User: The target is a CULT domain-containing protein from Magnetospirillum: MPLDAGGQNSTQMVLAPGASIFRCRQCGQTISRHDWLLPMGGDHEHVVFNPAGMIFCVWCFSLAQGLRLIGAPSGEFSWFKGYDWTIALCGQCGSHLGWHYEGGSQPRTFFGLIKDRLAEGPAD

The starting binder is a nanobody: EVQLVESGGGLVQPGGSLRLSCAASGSISKFKLQAWYRQAPGKGRELVAGINRNGNTVYADSVKGRFTISRDNAKNTLYLQMNSLRPEDTAVYYCAFYDRRDPTDTSTWYWGQGTLVTVSS

Folding the sequences together gives this model.
């Protein structure tokens, strides 16, 4: 066999595929991309409590797609000062994926998506 | 690795006040959530107050308007000011800090050993 010991397990140093897109974990709808992560306040990850004391790990994105925004923006209990939020559902299956934030500055808008409701994988 | 030590508990009459402190062995500014939990005898732990890295706060309904969470990053200390104390506030109070892993699994957080608050006439 021309399998070379250089490397059969070392013959191919296969780097794990770079994670580049995020899909709805429930249904696979394309939602966002790794390149669109937004470091709000120096970090794209914000861990927060809602008024009921539930904990969300929110990742901020500059862009997202495949969402359906529900209702009118509200400032009530907003985790991001100066921004009003709208509930963001997966446009395909209705899973609650996070919030769209608007009315602020630098940036004017962004998405806060719930990390454990997204699945990251290759773009191809 | 951080170690957390609560202090400031004790016996107090109804209507009284206490200030709890949670001293950390290292910088607290890196933690994404910091919280006070309490556990009354025979009950599970419940969230009392939380503060995230941005300074957003949350309070249990039973303590809103009476308790205030705050922190001093320079002193690596988290505080809970408890006013207008009631007998139902009697519990062991714990501070807990989230840094990494799953924030919804509080067993992965750093926990103090607790400080007892007794509210009794």
């Amino acid at each position: 066999m021309p399998l070379d010991a250089g490397g059969q397990n070392s013959t191919q140093m296969v780097l794990a595929p770079g994670a580049s897109i995020f899909r709805c974990r429930q249904c696979g709808q394309t939602i966002s991309r790794h390149d669109w992560l937004l470091p709000m306040g120096g970090d794209h990850e914000h861990v927060v409590f809602n008024p009921a004391g539930m904990i969300f790990c929110v990742w901020c994105f500059s862009l997202a797609q495949g969402l359906r925004l529900i209702g009118a923006p509200s400032g009530e209990f907003s985790w991001f000062k100066g921004y009003d939020w709208t509930i963001a559902l997966c446009g395909q299956c209705g899973s609650h994926l996070g919030w769209h934030y608007e009315g602020g500055s630098q940036p004017r808008t962004f998405f806060g998506l719930i990390k454990d409701r997204l699945a990251e994988g290759p773009a191809d | 690795e951080v170690q957390l030590v609560e202090s400031g508990g004790g016996l107090v009459q109804p209507g009284g006040s206490l200030r709890l402190s949670c001293a950390a062995s290292g910088s607290i500014s890196k933690f994404k959530l910091q919280a006070w939990y309490r556990q009354a005898p025979g009950k599970g732990r419940e969230l009392v107050a939380g503060i995230n890295r941005n300074g957003n706060t949350v309070y249990a309904d039973s303590v809103k308007g009476r308790f205030t969470i705050s922190r001093d990053n320079a002193k690596n200390t988290l505080y809970l000011q408890m006013n207008s104390l009631r007998p139902e506030d009697t519990a062991v109070y714990y501070c807990a800090f989230y840094d990494r892993r799953d924030p919804t699994d509080t067993s992965t957080w750093y926990w103090g050993q607790g400080t007892l608050v007794t509210v009794s006439s």

How does it sit on the target?

Expert: It lies across the target's strand residues V47, F49 and I55, all touched by binder L33 in CDR1. From CDR3, Y98 and P103 meet target V47, while P103, T104 and W109 cover target I55. Framework L47 and CDR2's V58 rest against target F49. Binder K32 forms salt bridges with target D43 and E45, binder R53 also pairs with D43, and binder N56 leans on target loop residue W79.

Numbering is sequential along each chain, with no antibody scheme. All the complexes are computed models, and every outcome is a prediction from them, not a measurement.

User: What's the binding verdict on the first trial, K32I with V58Y?

Expert: Indifferent: no real change is predicted, so the start remains the parent, the best design so far. Binder I32 keeps target V47 but loses lysine's salt bridges, while Y58 keeps target F49 and trades P51 for G53. Binder L33 leaves target I55. New links may compensate: binder R100 pairs with target D43, and binder N52 hydrogen-bonds to the backbone of target V47.

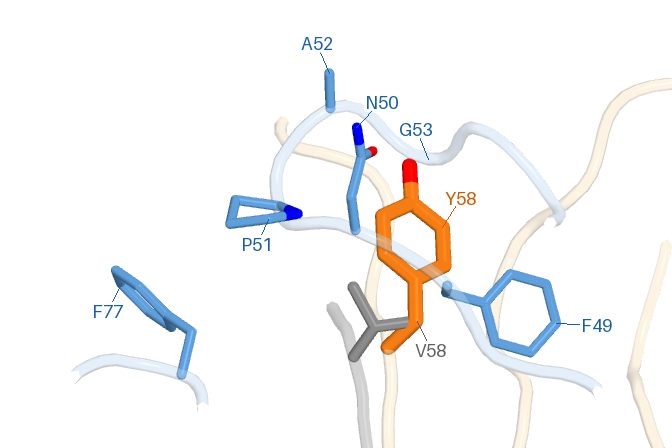
V58Y near target F49, P51 and G53, with the old side chain gray, the new one orange and target residues blue. Here and below, any dashes link polar atoms that lie close in one sampled model; only those that persist from model to model count as bonds in the text.

User: Does G50S with I51V make the binder less effective?

Expert: Yes, less effective in the prediction. Both CDR2 positions only graze target F49 in the parent, and the variant cannot be placed with confidence. Glycine's small size or backbone freedom may matter, but neither replacement is tested alone.

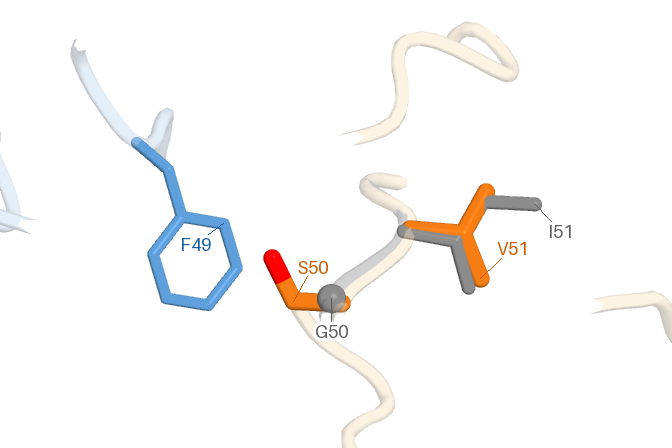
G50S and I51V laid onto the parent's pose, beside target F49.

User: Is binding tighter, looser or the same with I51T and T57A?

Expert: Tighter, as modelled, and this becomes the parent. Binder T51 still only grazes target F49, and A57 brushes target F77 where threonine had no lasting contact. The benefit may be indirect: binder N52 now packs against target V48 and F49 and hydrogen-bonds to the F49 backbone, while binder N56 leaves target W79. CDR2 seems to settle differently along the strand.

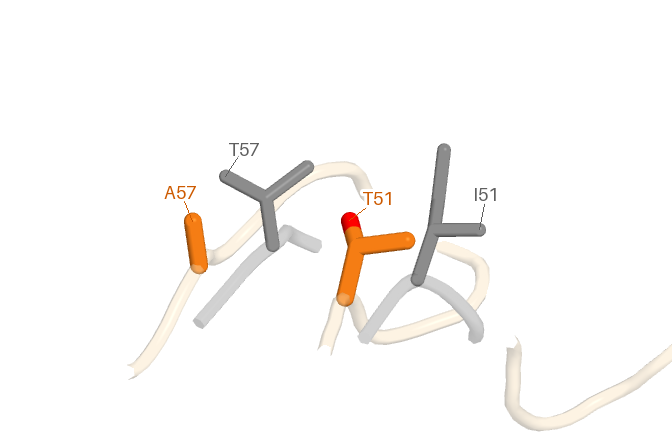
I51T and T57A, with no target residue near enough to draw.

User: What is the expected effect of Y98F with P103F?

Expert: They are expected to diminish binding. Without its hydroxyl, binder residue 98 loses steady contact with target V47. Binder F103 keeps target V47 and I55 and adds F56 and C57, but binder N52 loses its packing and hydrogen bond with target F49. The wider CDR3 contact may come at the cost of CDR2's fit on the strand.

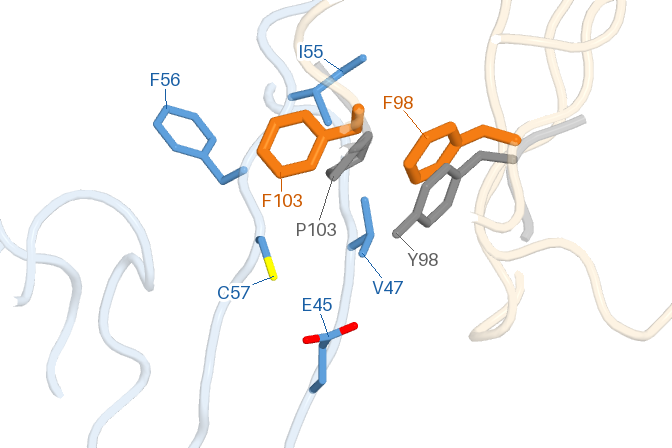
Y98F and P103F near target V47, I55, F56 and C57.

User: Would you expect Y98W with P103F to help the binder engage?

Expert: No, they should hinder it greatly. The parent's Y98 and P103 both touch target V47, and no reliable pose emerges once both are enlarged. This fares worse than the previous trial, which shares P103F, suggesting that tryptophan fits position 98 even less well than phenylalanine.

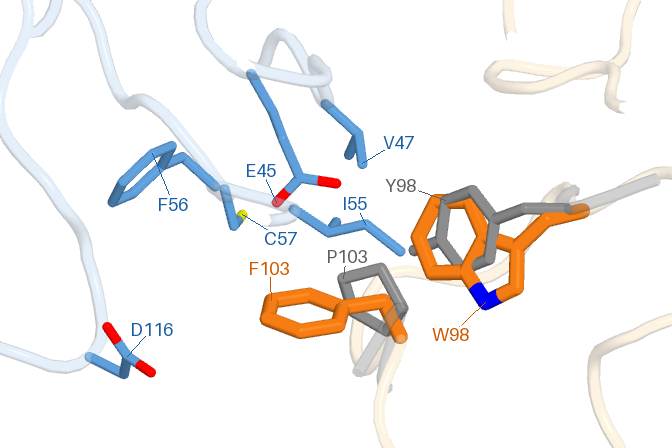
Y98W and P103F near target E45, V47, I55 and C57.

User: Is K32R with N56W a gain, a loss or neutral?

Expert: A large predicted loss, with no dependable placement. In the parent, K32 pairs with target D43 and E45, and N56 now rests on target F77. Arginine keeps the positive charge, so its shape or tryptophan's bulk could be responsible.

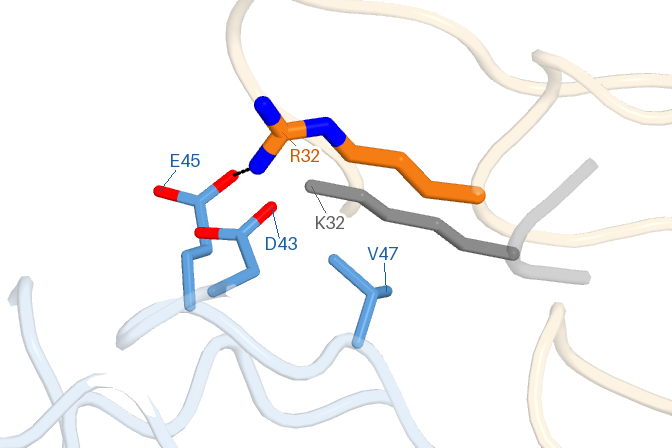
K32R beside target D43, E45 and V47.

User: What's the verdict on Y98H with W109R?

Expert: Unfavorable: much weaker predicted binding, and no convincing pose. Binder Y98 and W109 cover target V47 and I55 respectively. A smaller polar ring and a charged side chain probably make poor partners for those hydrophobic residues.

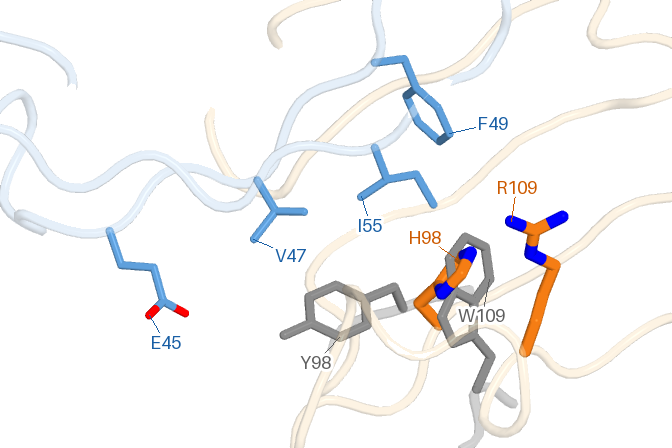
Y98H and W109R near target V47, F49 and I55.

User: Does K32Y with L33I make the binder less effective?

Expert: Yes, far less effective, as computed. The pair removes the charge at binder position 32 and reshapes L33, which in the parent touches target V47, V48, F49 and I55. Isoleucine is similarly hydrophobic but branches nearer the backbone, which may spoil that fit. With no trustworthy pose, contacts cannot separate the two effects.

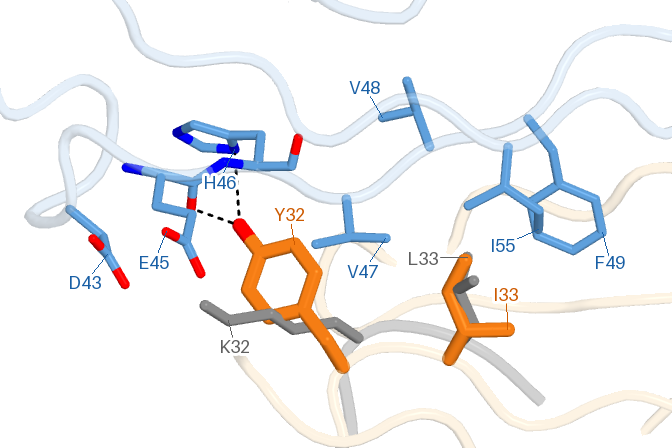
K32Y and L33I near target D43, E45, V47, F49 and I55.

User: Tighter, looser or the same for L33M with P103A?

Expert: Much looser by prediction, and the binder's position is uncertain. Binder L33 and P103 both meet target V47 and I55. Methionine is more flexible than leucine and alanine lacks proline's ring, so staying nonpolar is apparently not enough.

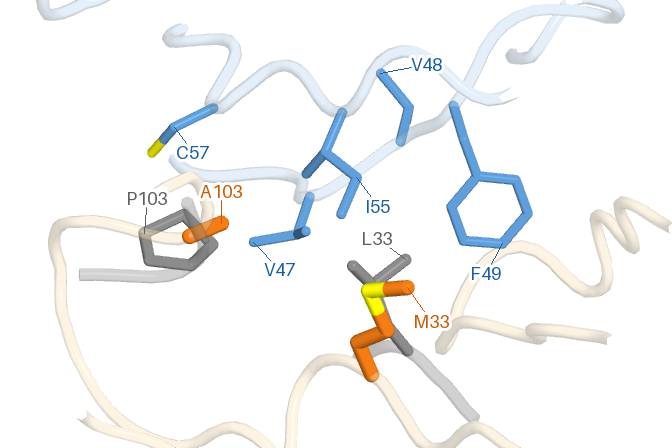
L33M and P103A near target V47, F49 and I55.

User: What should G50M with N54T do to binding?

Expert: They are expected to diminish it sharply, leaving no clear pose. In the parent, G50 skims target F49, while N54 lies against target W79 and hydrogen-bonds to its backbone. Methionine may crowd the first site, and threonine may fail to reproduce the bond at the second.

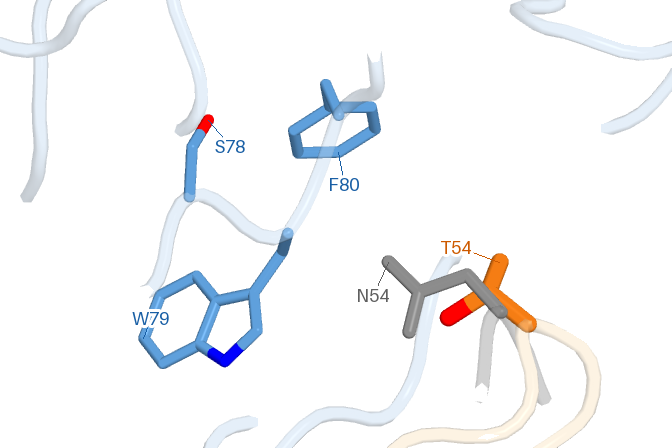
N54T beside target S78, W79 and F80.

User: Would K32R with N56D help?

Expert: No, it should hinder engagement severely, and no reliable complex emerges. Aspartate puts a charge where binder N56 meets the ring of target F77, which may be costly. Arginine again replaces the salt-bridging lysine, but both K32R trials also alter position 56, so its own effect is unknown.

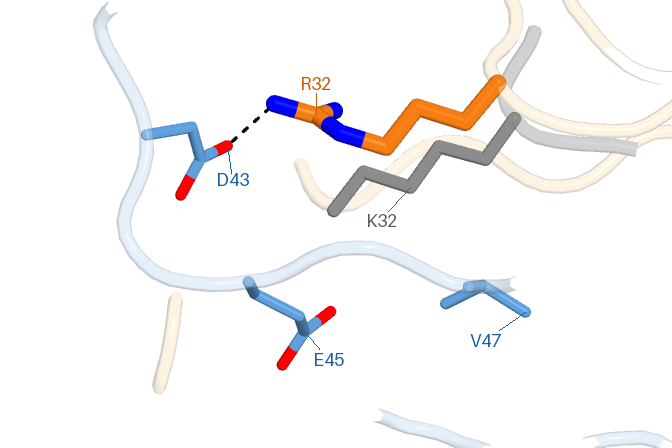
K32R with target D43, E45 and V47.

User: Gain, loss or neutral for N56Q with V58G?

Expert: A large computed loss, without a settled pose. Glutamine lengthens the binder's amide side chain beside target F77. Glycine removes the valine side chain that touches target F49, P51 and F77, plausibly leaving a gap between the target's strand and loop.

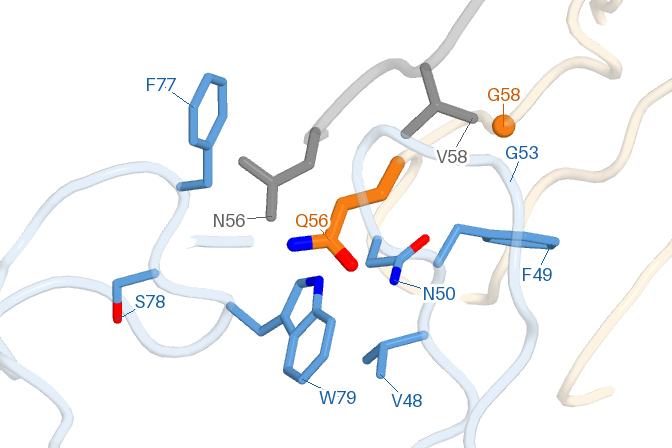
N56Q and V58G near target F49, F77, S78 and W79.

User: What's the verdict on N54F with N56D?

Expert: Unfavorable: binding is predicted to be far weaker. These binder asparagines face target W79 and F77. Phenylalanine's side chain cannot hydrogen-bond, and aspartate swaps an amide donor for a charge. That loop may prefer neutral polar partners, though the variant's pose is too uncertain to show it.

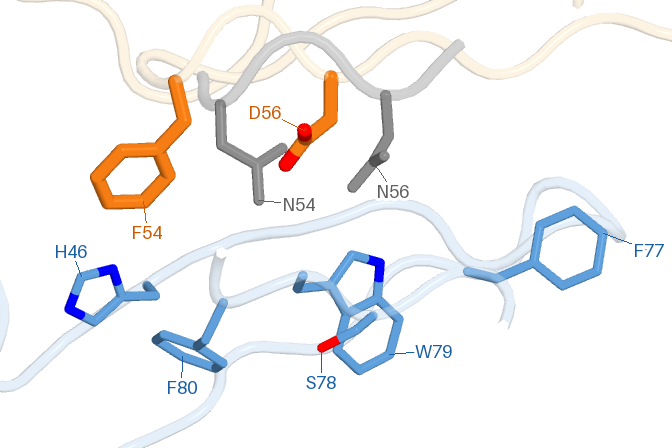
N54F and N56D near target F77, S78, W79 and F80.

User: Does L33R with G50H leave the binder less effective?

Expert: Yes, far less so in the model, which finds no credible arrangement. Arginine brings a charge to where binder L33 meets the hydrophobic strand residues, and histidine adds a ring beside target F49. Either could disrupt the packing.

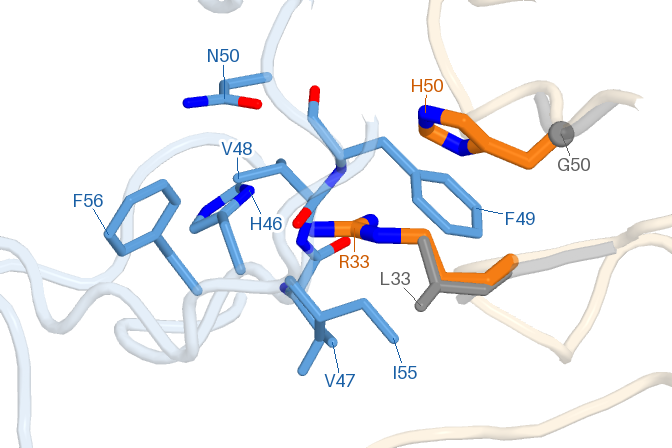
L33R and G50H laid onto the parent's pose, near target V47, F49 and I55.

User: Tighter, looser or the same for N56Q with D102N?

Expert: Tighter, by prediction, and both replacements join the parent. Binder Q56 keeps target F77 and adds a hydrogen bond to the backbone of target S78, probably through its longer reach. Binder L47 gains target G53, while N54 lets go of target W79. Binder position 102 has no lasting contact before or after, though removing its charge may contribute. The result suggests that V58G was the main trouble in the earlier N56Q trial.

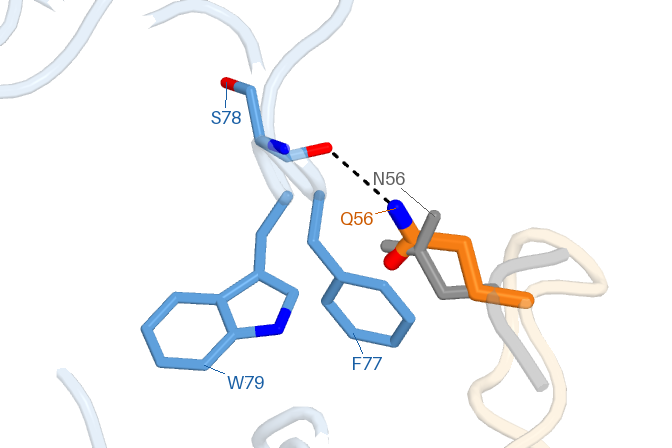
N56Q beside target F77, S78 and W79.

User: What is the expected effect of K32S with L33T?

Expert: They are expected to diminish binding greatly, with no well-defined pose. In this parent, K32 pairs with target E45 and touches V47, and L33 spans the hydrophobic patch. Two shorter polar side chains probably cannot cover that surface.

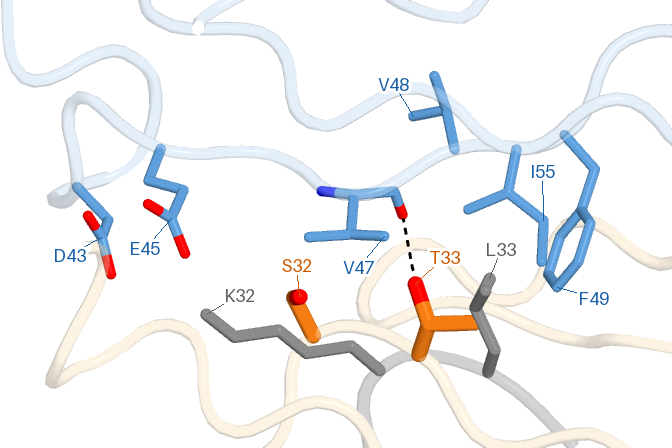
K32S and L33T near target E45, V47, F49 and I55.

User: Would you expect K32Y with T104E to help?

Expert: Yes, it should help, and this becomes the parent. Binder Y32 keeps target V47 and exchanges the salt bridge for hydrogen bonds to target D43 and the E45 backbone. Binder E104 loses threonine's contact with target I55, so contacts reveal no benefit from it. Elsewhere, binder N54 regains its bond to the target W79 backbone, and P103 leaves target V47. Neither replacement is isolated, but tyrosine evidently can fit, which points to L33I in the earlier K32Y trial.

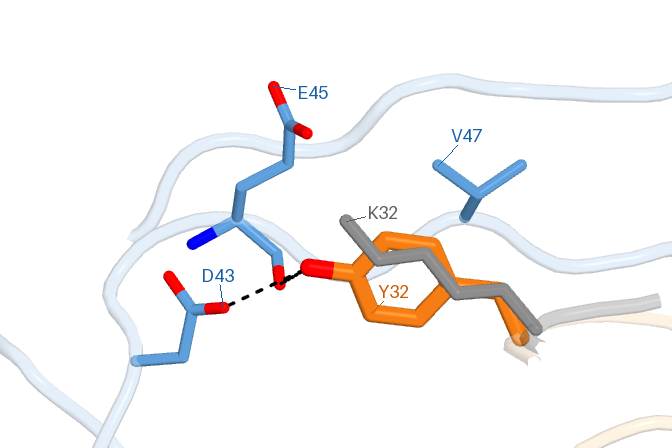
K32Y beside target D43, E45 and V47.

User: Which design is best overall?

Expert: The one carrying K32Y, I51T, N56Q, T57A, D102N and T104E: EVQLVESGGGLVQPGGSLRLSCAASGSISKFYLQAWYRQAPGKGRELVAGTNRNGQAVYADSVKGRFTISRDNAKNTLYLQMNSLRPEDTAVYYCAFYDRRNPEDTSTWYWGQGTLVTVSS

It is predicted to bind far better than the start, with moderate confidence in the modelled interface.

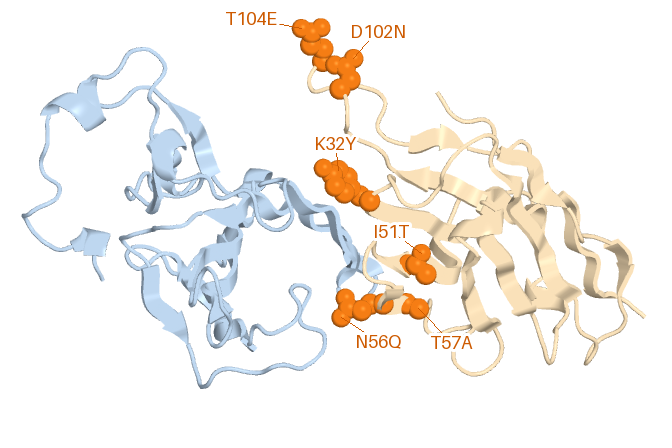
The final complex, with the target pale blue, the binder pale orange and side chains that differ from the start as orange spheres.

User: What does this target want from a binder?

Expert: The predictions favor closely fitted hydrophobic cover over target V47, F49 and I55, supplied by binder L33, L47, V58, Y98 and W109. Around it, they favor neutral hydrogen-bonding side chains: binder N52, N54 and Q56 engage the backbone of target F49, W79 and S78 respectively. Binder position 32 need not be positive, since tyrosine can touch target V47 while bonding to D43 and E45. The T51 and A57 pair is favored too, despite little direct contact.

They argue against reshaping binder L33, enlarging G50, replacing Y98, stripping V58 to glycine, or putting aspartate or tryptophan at 56. Binder R100 ends up near the like-charged target K115, a possible weakness that no trial tests. Because every trial pairs two replacements, these preferences for single positions remain inferences.